# Designing a nanobody against the toxin RelG

This site on the bacterial toxin RelG poses a mixed chemical problem. A strand lies beside helices, and hydrophobic side chains sit close to polar and charged ones, so a binder must cover greasy surface without burying polar groups unpartnered. All structures and binding effects here are computed, by scoring modelled interfaces, rather than measured.

The target sequence: MASYSVLIKTSASKELEAVEPRTVRVRIVSRIQGLSQTPRPHGSQKLAGEEERYRIRQGAYRIVYSVDDERRVVEVVKIGHRRDVYR

The starting nanobody: EVQLVESGGGLVQPGGSLRLSCAASGFDFDEHWMSWVRQAPGKGLEWVATISMSGGITDYVDSVKGRFTISRDNAKKSLYLQMNSLRAEDTAVYYCAKHYFFSPNIGSRGQGTLVTVSS

Predicted complex (target, then binder):
Amino acid sequence: MASYSVLIKTSASKELEAVEPRTVRVRIVSRIQGLSQTPRPHGSQKLAGEEERYRIRQGAYRIVYSVDDERRVVEVVKIGHRRDVYR
Amino acid sequence: EVQLVESGGGLVQPGGSLRLSCAASGFDFDEHWMSWVRQAPGKGLEWVATISMSGGITDYVDSVKGRFTISRDNAKKSLYLQMNSLRAEDTAVYYCAKHYFFSPNIGSRGQGTLVTVSS
């Protein structure tokens, strides 16, 4: 019922501010805001490890975040451009 | 110690304008996204607007788009909310807050400033 609080790590915030052009940044922000209602949206991928971490995409960018269901908190931890690195 | 002090609230007629201010201290203001949230009488907190560290990214709840403008002055460690075309529905206590959305840590916001929109 209650929506999730969405936080962003300082490092991820700097990554987001470096994204060009502005229209791409706006779309990434909108995608992140959607996590407050749907922390595991369609297309999310759970990442390996002990932390409850997920990855979603917005265009050429990946957004990595953690989810704490007890506290109803999402924290964005990384925003990165997907380079053409298929290894 | 983190301090956030809101001001600029008051009583205004529908269609009027107010400018809210938030003075920040005790943390590196330039390294944080800031938000305005509000709480109408008897209601929960509602996110209103968010601004990035440099001010280059802003976003608003749909009900205030086109009427409210969030801004910041990092040299003065201050956050602002210009509120135009005010409506009765905007009546609330307004808080400034660190981070992108409402923080679960209550110490991340000030005491608030009351805005009352009434004829």

Numbering runs sequentially along each chain, not by an antibody scheme. Substitutions are always in the binder, whose recognition loops are CDR1, CDR2 and CDR3. Each variant is built on and compared with the current lead, the best design so far.

Variant 1. G56V replaces a CDR2 glycine that grazes target R25, and N105P changes a CDR3 residue with no lasting contact. The variant scores above the start and becomes the current lead. V56 rests against target E17, while P105 stays clear of RelG. Added packing may help, although proline could also stiffen CDR3.

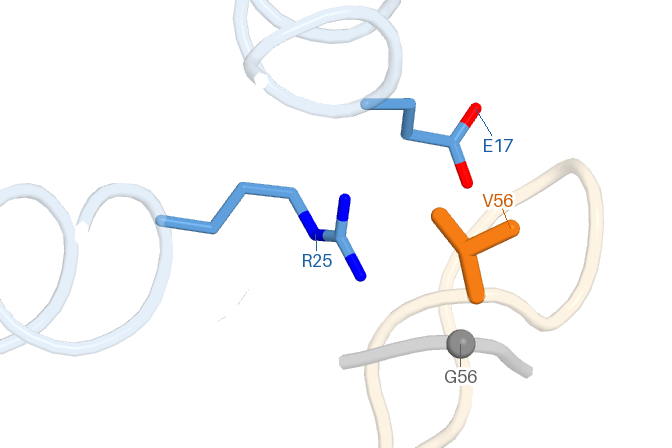
G56V is shown near target E17 and R25, with the old side chain gray, the new one orange and target residues blue. Throughout, dashed lines are the polar contacts of just the one model drawn; only those that persist from model to model count as bonds in the text.

Variant 2. M53L and V56T alter CDR2, and F102I alters CDR3. M53 lies against target T10, S13 and K14 and makes a backbone hydrogen bond to E17, which V56 also touches; F102 covers target V29 and Q33. This combination underperforms in silico and is dropped. T56 hydrogen-bonds to target E17, but L53 keeps only T10 and S13, and I102 merely brushes target Y4 and S5. Lost helix contacts at either position could explain the decline.

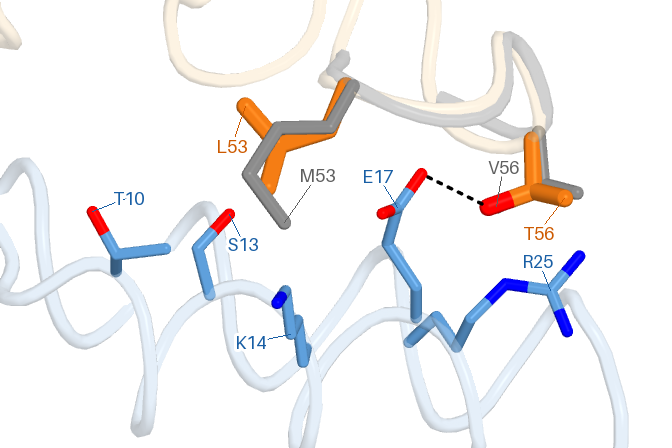
M53L and V56T appear with target T10, S13, K14, E17 and R25.

Variant 3. T58I in CDR2 and P104S in CDR3 replace residues that have no steady hold on the target. Predicted binding tightens, and both are kept. I58 remains out of contact and S104 only skims target V6 and L7, so contacts explain little.

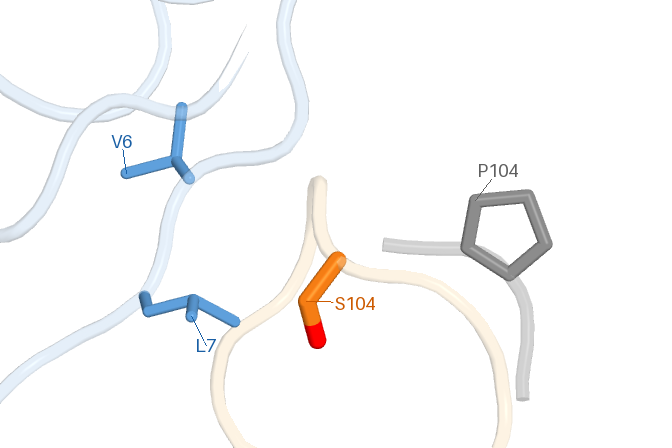
P104S is shown by target V6 and L7, with the old binder overlaid on the new pose.

Variant 4. S52N, G55F and S103G change three small residues. In CDR2, S52 hydrogen-bonds to and lies against target E17, which G55 grazes; in CDR3, S103 touches target V6. The variant scores far below the current lead and is discarded. No reliable bound arrangement emerges, leaving crowding near E17 or a looser CDR3 as conjectures.

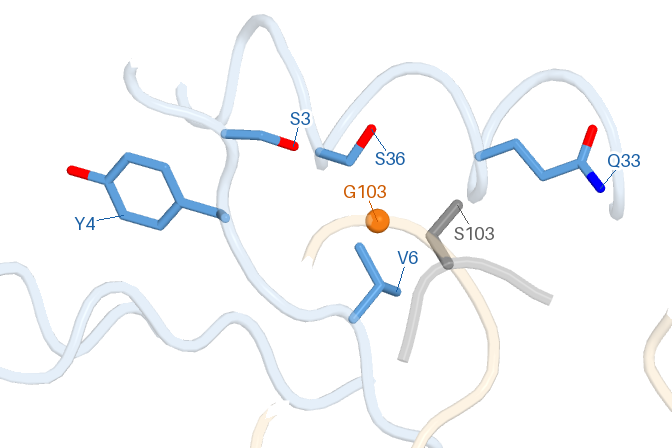
S103G appears with target S3, Y4, V6, Q33 and S36.

Variant 5. S52L, F102V and P105L replace residues that contact, respectively, target E17, the V29 and Q33 pair, and S5. Binding is predicted to be much weaker, and the lead stands. The complex is too uncertain to read, but losing serine's hydroxyl and phenylalanine's broad ring could both be costly.

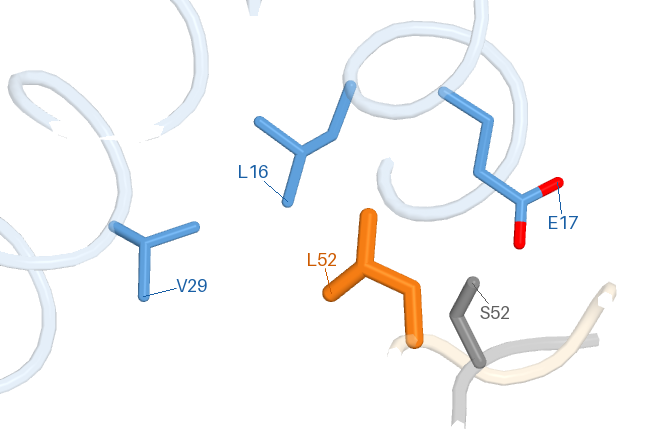
S52L is drawn with target L16, E17 and V29.

Variant 6. W33T, I57R and Y100W span all three loops. W33 hydrogen-bonds to target S13 and touches L16; I57 meets target L16, E17, R25 and V29; Y100 leans on target L7. The variant underperforms heavily in silico and is set aside. It finds no dependable placement. Shrinking W33 may leave a cavity, and R57 would bring positive charge near target R25.

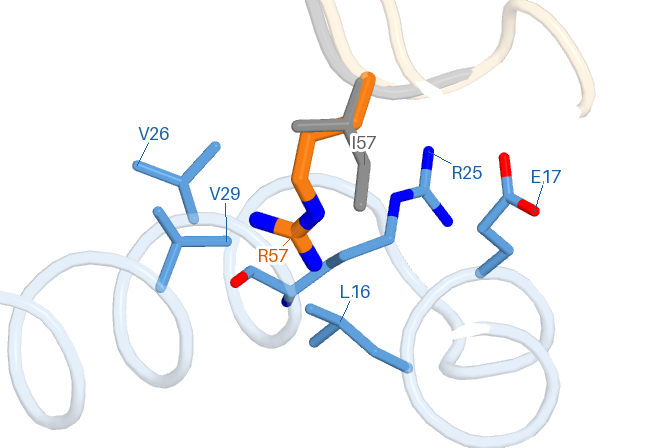
I57R is overlaid on the earlier pose beside target L16, E17, R25, V26 and V29.

Variant 7. E31D shortens a CDR1 acid that scarcely reaches target T10 and K14, while M53L replaces a methionine lying on target T10, S13 and K14. The pair outperforms the current lead in silico and is carried forward. D31 nestles against target T10, with a backbone hydrogen bond to it and a salt bridge to K14. L53 touches target S13 and K14 and makes a backbone hydrogen bond to E17, which binder I57 no longer touches. The shorter acid probably fits better, though its effect is not isolated.

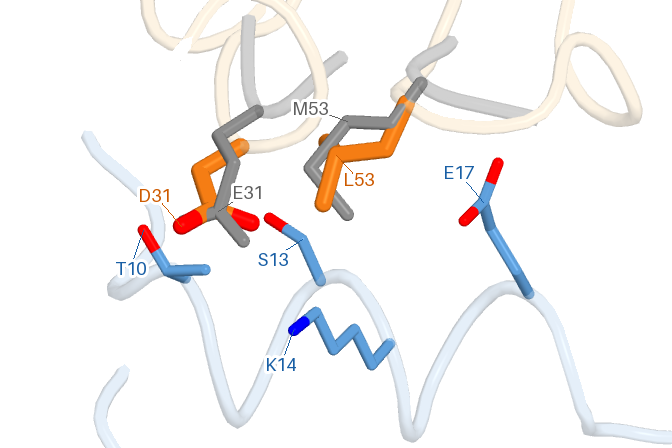
M53L and E31D are shown with target T10, S13, K14 and E17.

Variant 8. S54K replaces a CDR2 serine with backbone and side-chain hydrogen bonds to target E17, and G107E changes a noncontacting CDR3 residue. The result scores below the current lead and is not kept. K54 retains the backbone bond and lies against E17; E107 contacts nothing steadily. Binder L53 loses its bond to target E17, and binder S103 and P105 leave the target strand, which may outweigh a new contact between W33 and target I8.

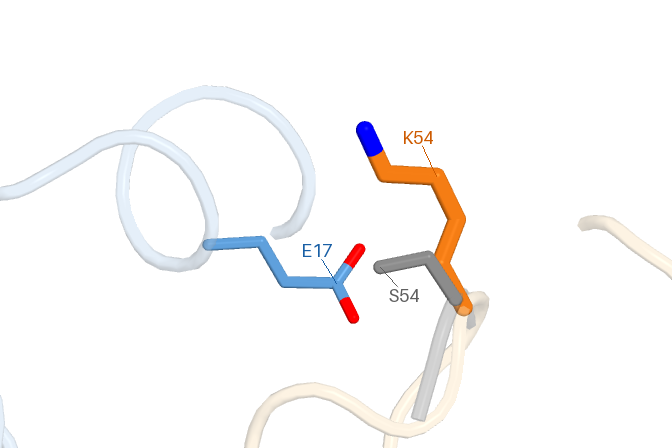
S54K appears beside target E17.

Variant 9. F102G removes the ring covering target V29 and Q33, and S103T adds a methyl to a residue now touching target V6 and paired with its backbone. Predicted binding is far weaker, so both are dropped. G102 loses contact and T103 only grazes target S3. Binder W33 gains packing with target S13, but Y100, F101 and P105 each lose a contact, suggesting that CDR3 loosens broadly.

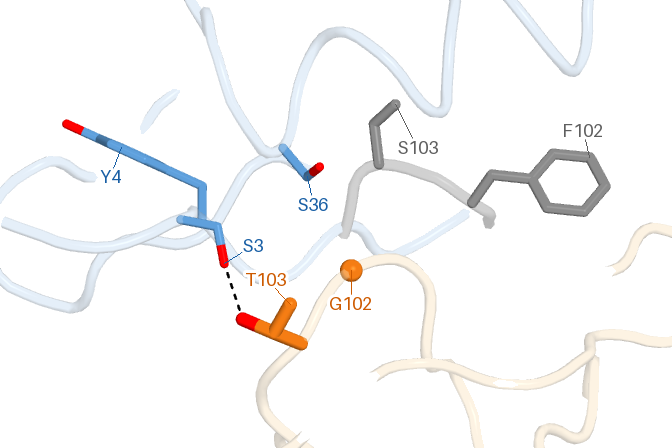
S103T and F102G are shown by target S3, Y4 and S36, with the old binder overlaid on the new pose.

Variant 10. S54D and V56D put acids at positions touching target E17, while S103T again changes the partner of target V6. This variant scores far below the lead, which stays. The nanobody docks differently, with neither aspartate in steady contact and T103 brushing target I8 and T10. Repulsion from E17 is a likely contributor.

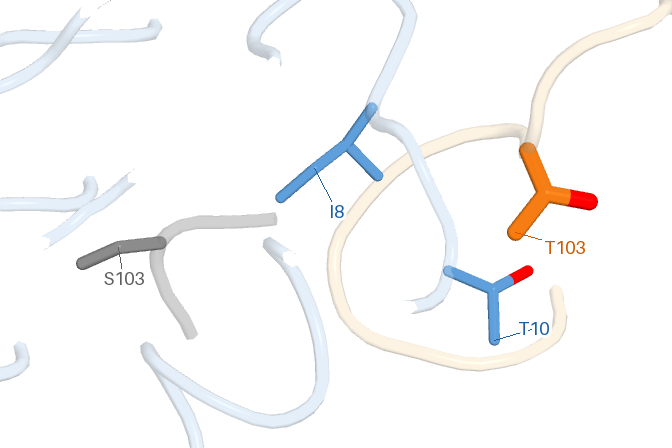
S103T appears near target I8 and T10, with the old binder superimposed on the new pose.

Variant 11. S54H and G55A enlarge the serine bonded to target E17 and the glycine that skims it. The pair underperforms in silico and is discarded. H54 preserves both hydrogen bonds and adds packing, while A55 remains marginal. These contacts do not account for the decline.

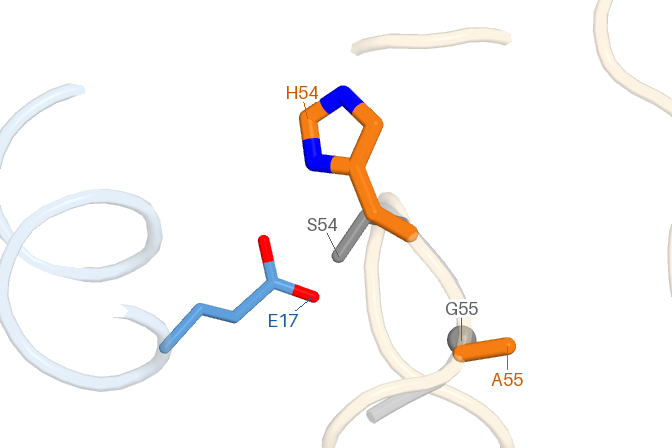
S54H and G55A are drawn with target E17.

Variant 12. S52R and V56T replace the serine hydrogen-bonded to target E17 and the valine resting against it. The variant is predicted to bind much more weakly and is dropped. No trustworthy complex emerges, despite arginine's complementary charge. Together with variants 4 and 5, this suggests little room at position 52, although other substitutions accompany each test.

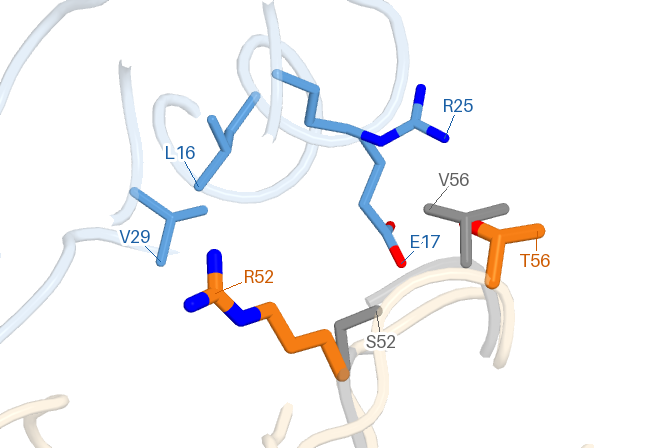
S52R and V56T are overlaid on the earlier pose with target L16, E17, R25 and V29.

Variant 13. S54K comes with the CDR3 substitutions H99V and S103N. S54 hydrogen-bonds to target E17, H99 now has no steady contact, and S103 pairs with the backbone of target V6. The variant scores above the current lead and replaces it. K54 lies against target E17 and keeps the backbone bond, while V99 and N103 make no lasting contact. Binder F102 leaves target Q33, but V56 gains a backbone hydrogen bond to target E17, and Y100 pairs backbone to backbone with target I8. These bonds may repay the losses. Comparison with variant 8 shows how one substitution can appear in both a gain and a loss.

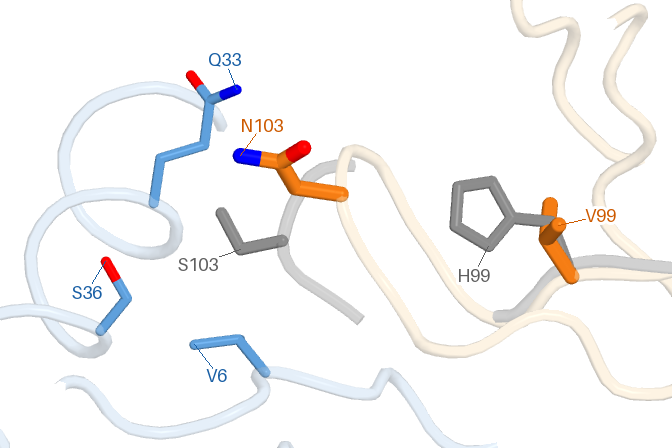
S103N and H99V appear with target V6, Q33 and S36.

Variant 14. D31E, K54S and V56G restore starting residues. D31 engages target T10 and K14, K54 and V56 both meet target E17, and V56 also touches target R25. The reversion underperforms sharply in silico and is not kept. E31 retains the salt bridge but loses the backbone bond to T10. S54 and G56 make hydrogen bonds without the former packing, and Y100 loses its pairing with target I8. Close fit probably matters alongside polar bonds.

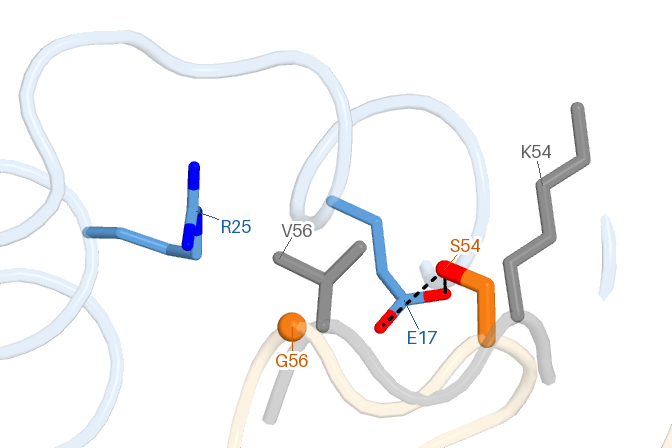
V56G and K54S are shown beside target E17 and R25.

Variant 15. L53Q, F101L and S104E come together. L53 touches target S13 and K14, F101 sits among target V6, I8, V29, I32 and Q33, and S104 grazes target V6. The variant scores far below the lead and is discarded. Its bound position is unresolved. Leucine may underfill the hydrophobic patch between strand and helix, but the other changes could also contribute.

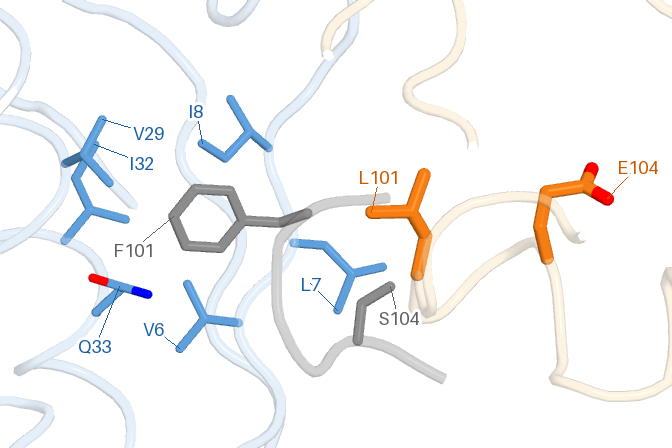
F101L and S104E are overlaid on the earlier pose with target V6, L7, I8, V29, I32 and Q33.

Variant 16. D31I replaces the acid engaging target T10 and K14, and F102Y adds a hydroxyl to the ring on target V29. Modelled binding weakens, and the lead is unchanged. Y102 still touches V29, whereas I31 keeps only packing with T10. Binder F101 gains target L7, but L53, K54 and I57 each lose a contact. Losing the polar bonds at position 31 is a plausible cause.

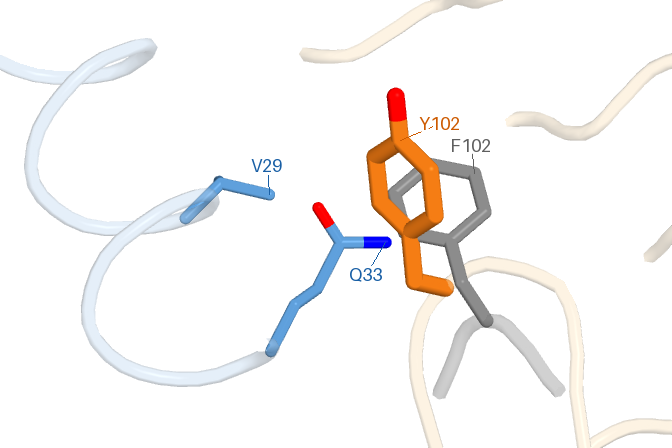
F102Y is drawn with target V29 and Q33.

Variant 17. D31R reverses the charge beside target T10 and K14, and G55I enlarges the glycine grazing target E17. The pair scores far below the current lead and is dropped. R31 merely rests on T10. Although I55 gains a backbone bond to target E17 and P105 reaches target L7, binder L53, Y100 and F101 lose their links to target K14, I8 and V29, respectively. Repulsion from K14 or strain from replacing glycine may shift the interface.

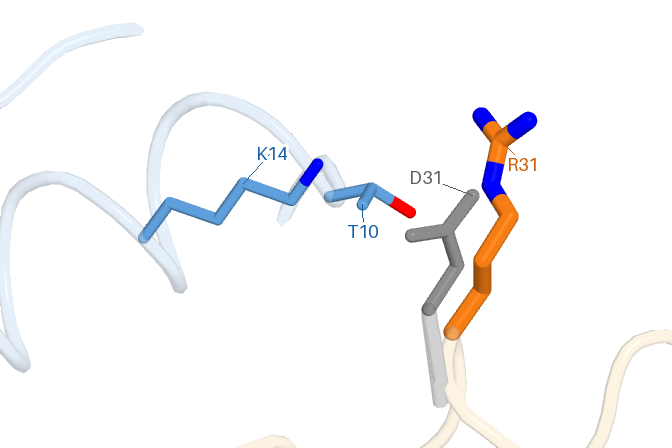
D31R appears with target T10 and K14.

The best design is variant 13, which carries E31D, M53L, S54K, G56V, T58I, H99V, S103N, P104S and N105P. It scores far above the start, and its interface is predicted with confidence.

The final sequence: EVQLVESGGGLVQPGGSLRLSCAASGFDFDDHWMSWVRQAPGKGLEWVATISLKGVIIDYVDSVKGRFTISRDNAKKSLYLQMNSLRAEDTAVYYCAKVYFFNSPIGSRGQGTLVTVSS

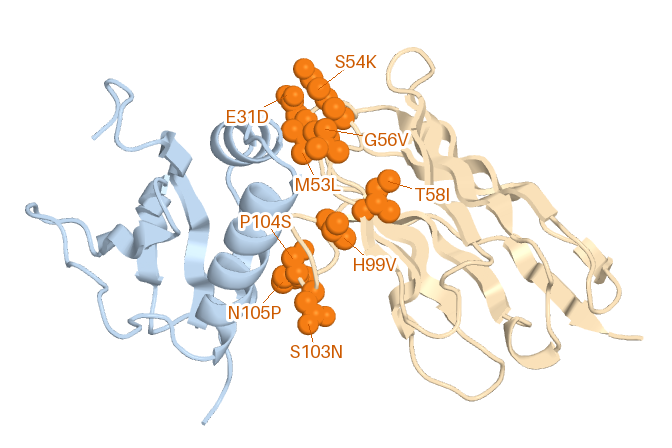
The final complex shows the target in pale blue and the binder in pale orange, with side chains that differ from the start as orange spheres.

Against RelG, the predictions favor a hydrophobic center with closely fitted polar edges. In CDR3, they favor phenylalanine at 101 bridging the target's strand and helix, another at 102 over target V29, and Y100 lying on target L7 while pairing with the backbone of I8. Binder W33 and I57 extend this nonpolar cover over target L16, with W33 also hydrogen-bonding to target S13.

At the edges, they favor a short acid at binder position 31 for target T10 and K14, with leucine at 53 nearby. Around target E17, they favor a small hydroxyl at binder 52, glycine at 55, and residues at 54 and 56 that combine backbone hydrogen bonds with packing, here lysine and valine. They disfavor acids facing E17, larger residues at 52 or 55, loss of the acid at 31, and smaller replacements for the aromatic residues at 33, 101 and 102. Because every variant combines substitutions, each of these preferences remains an inference.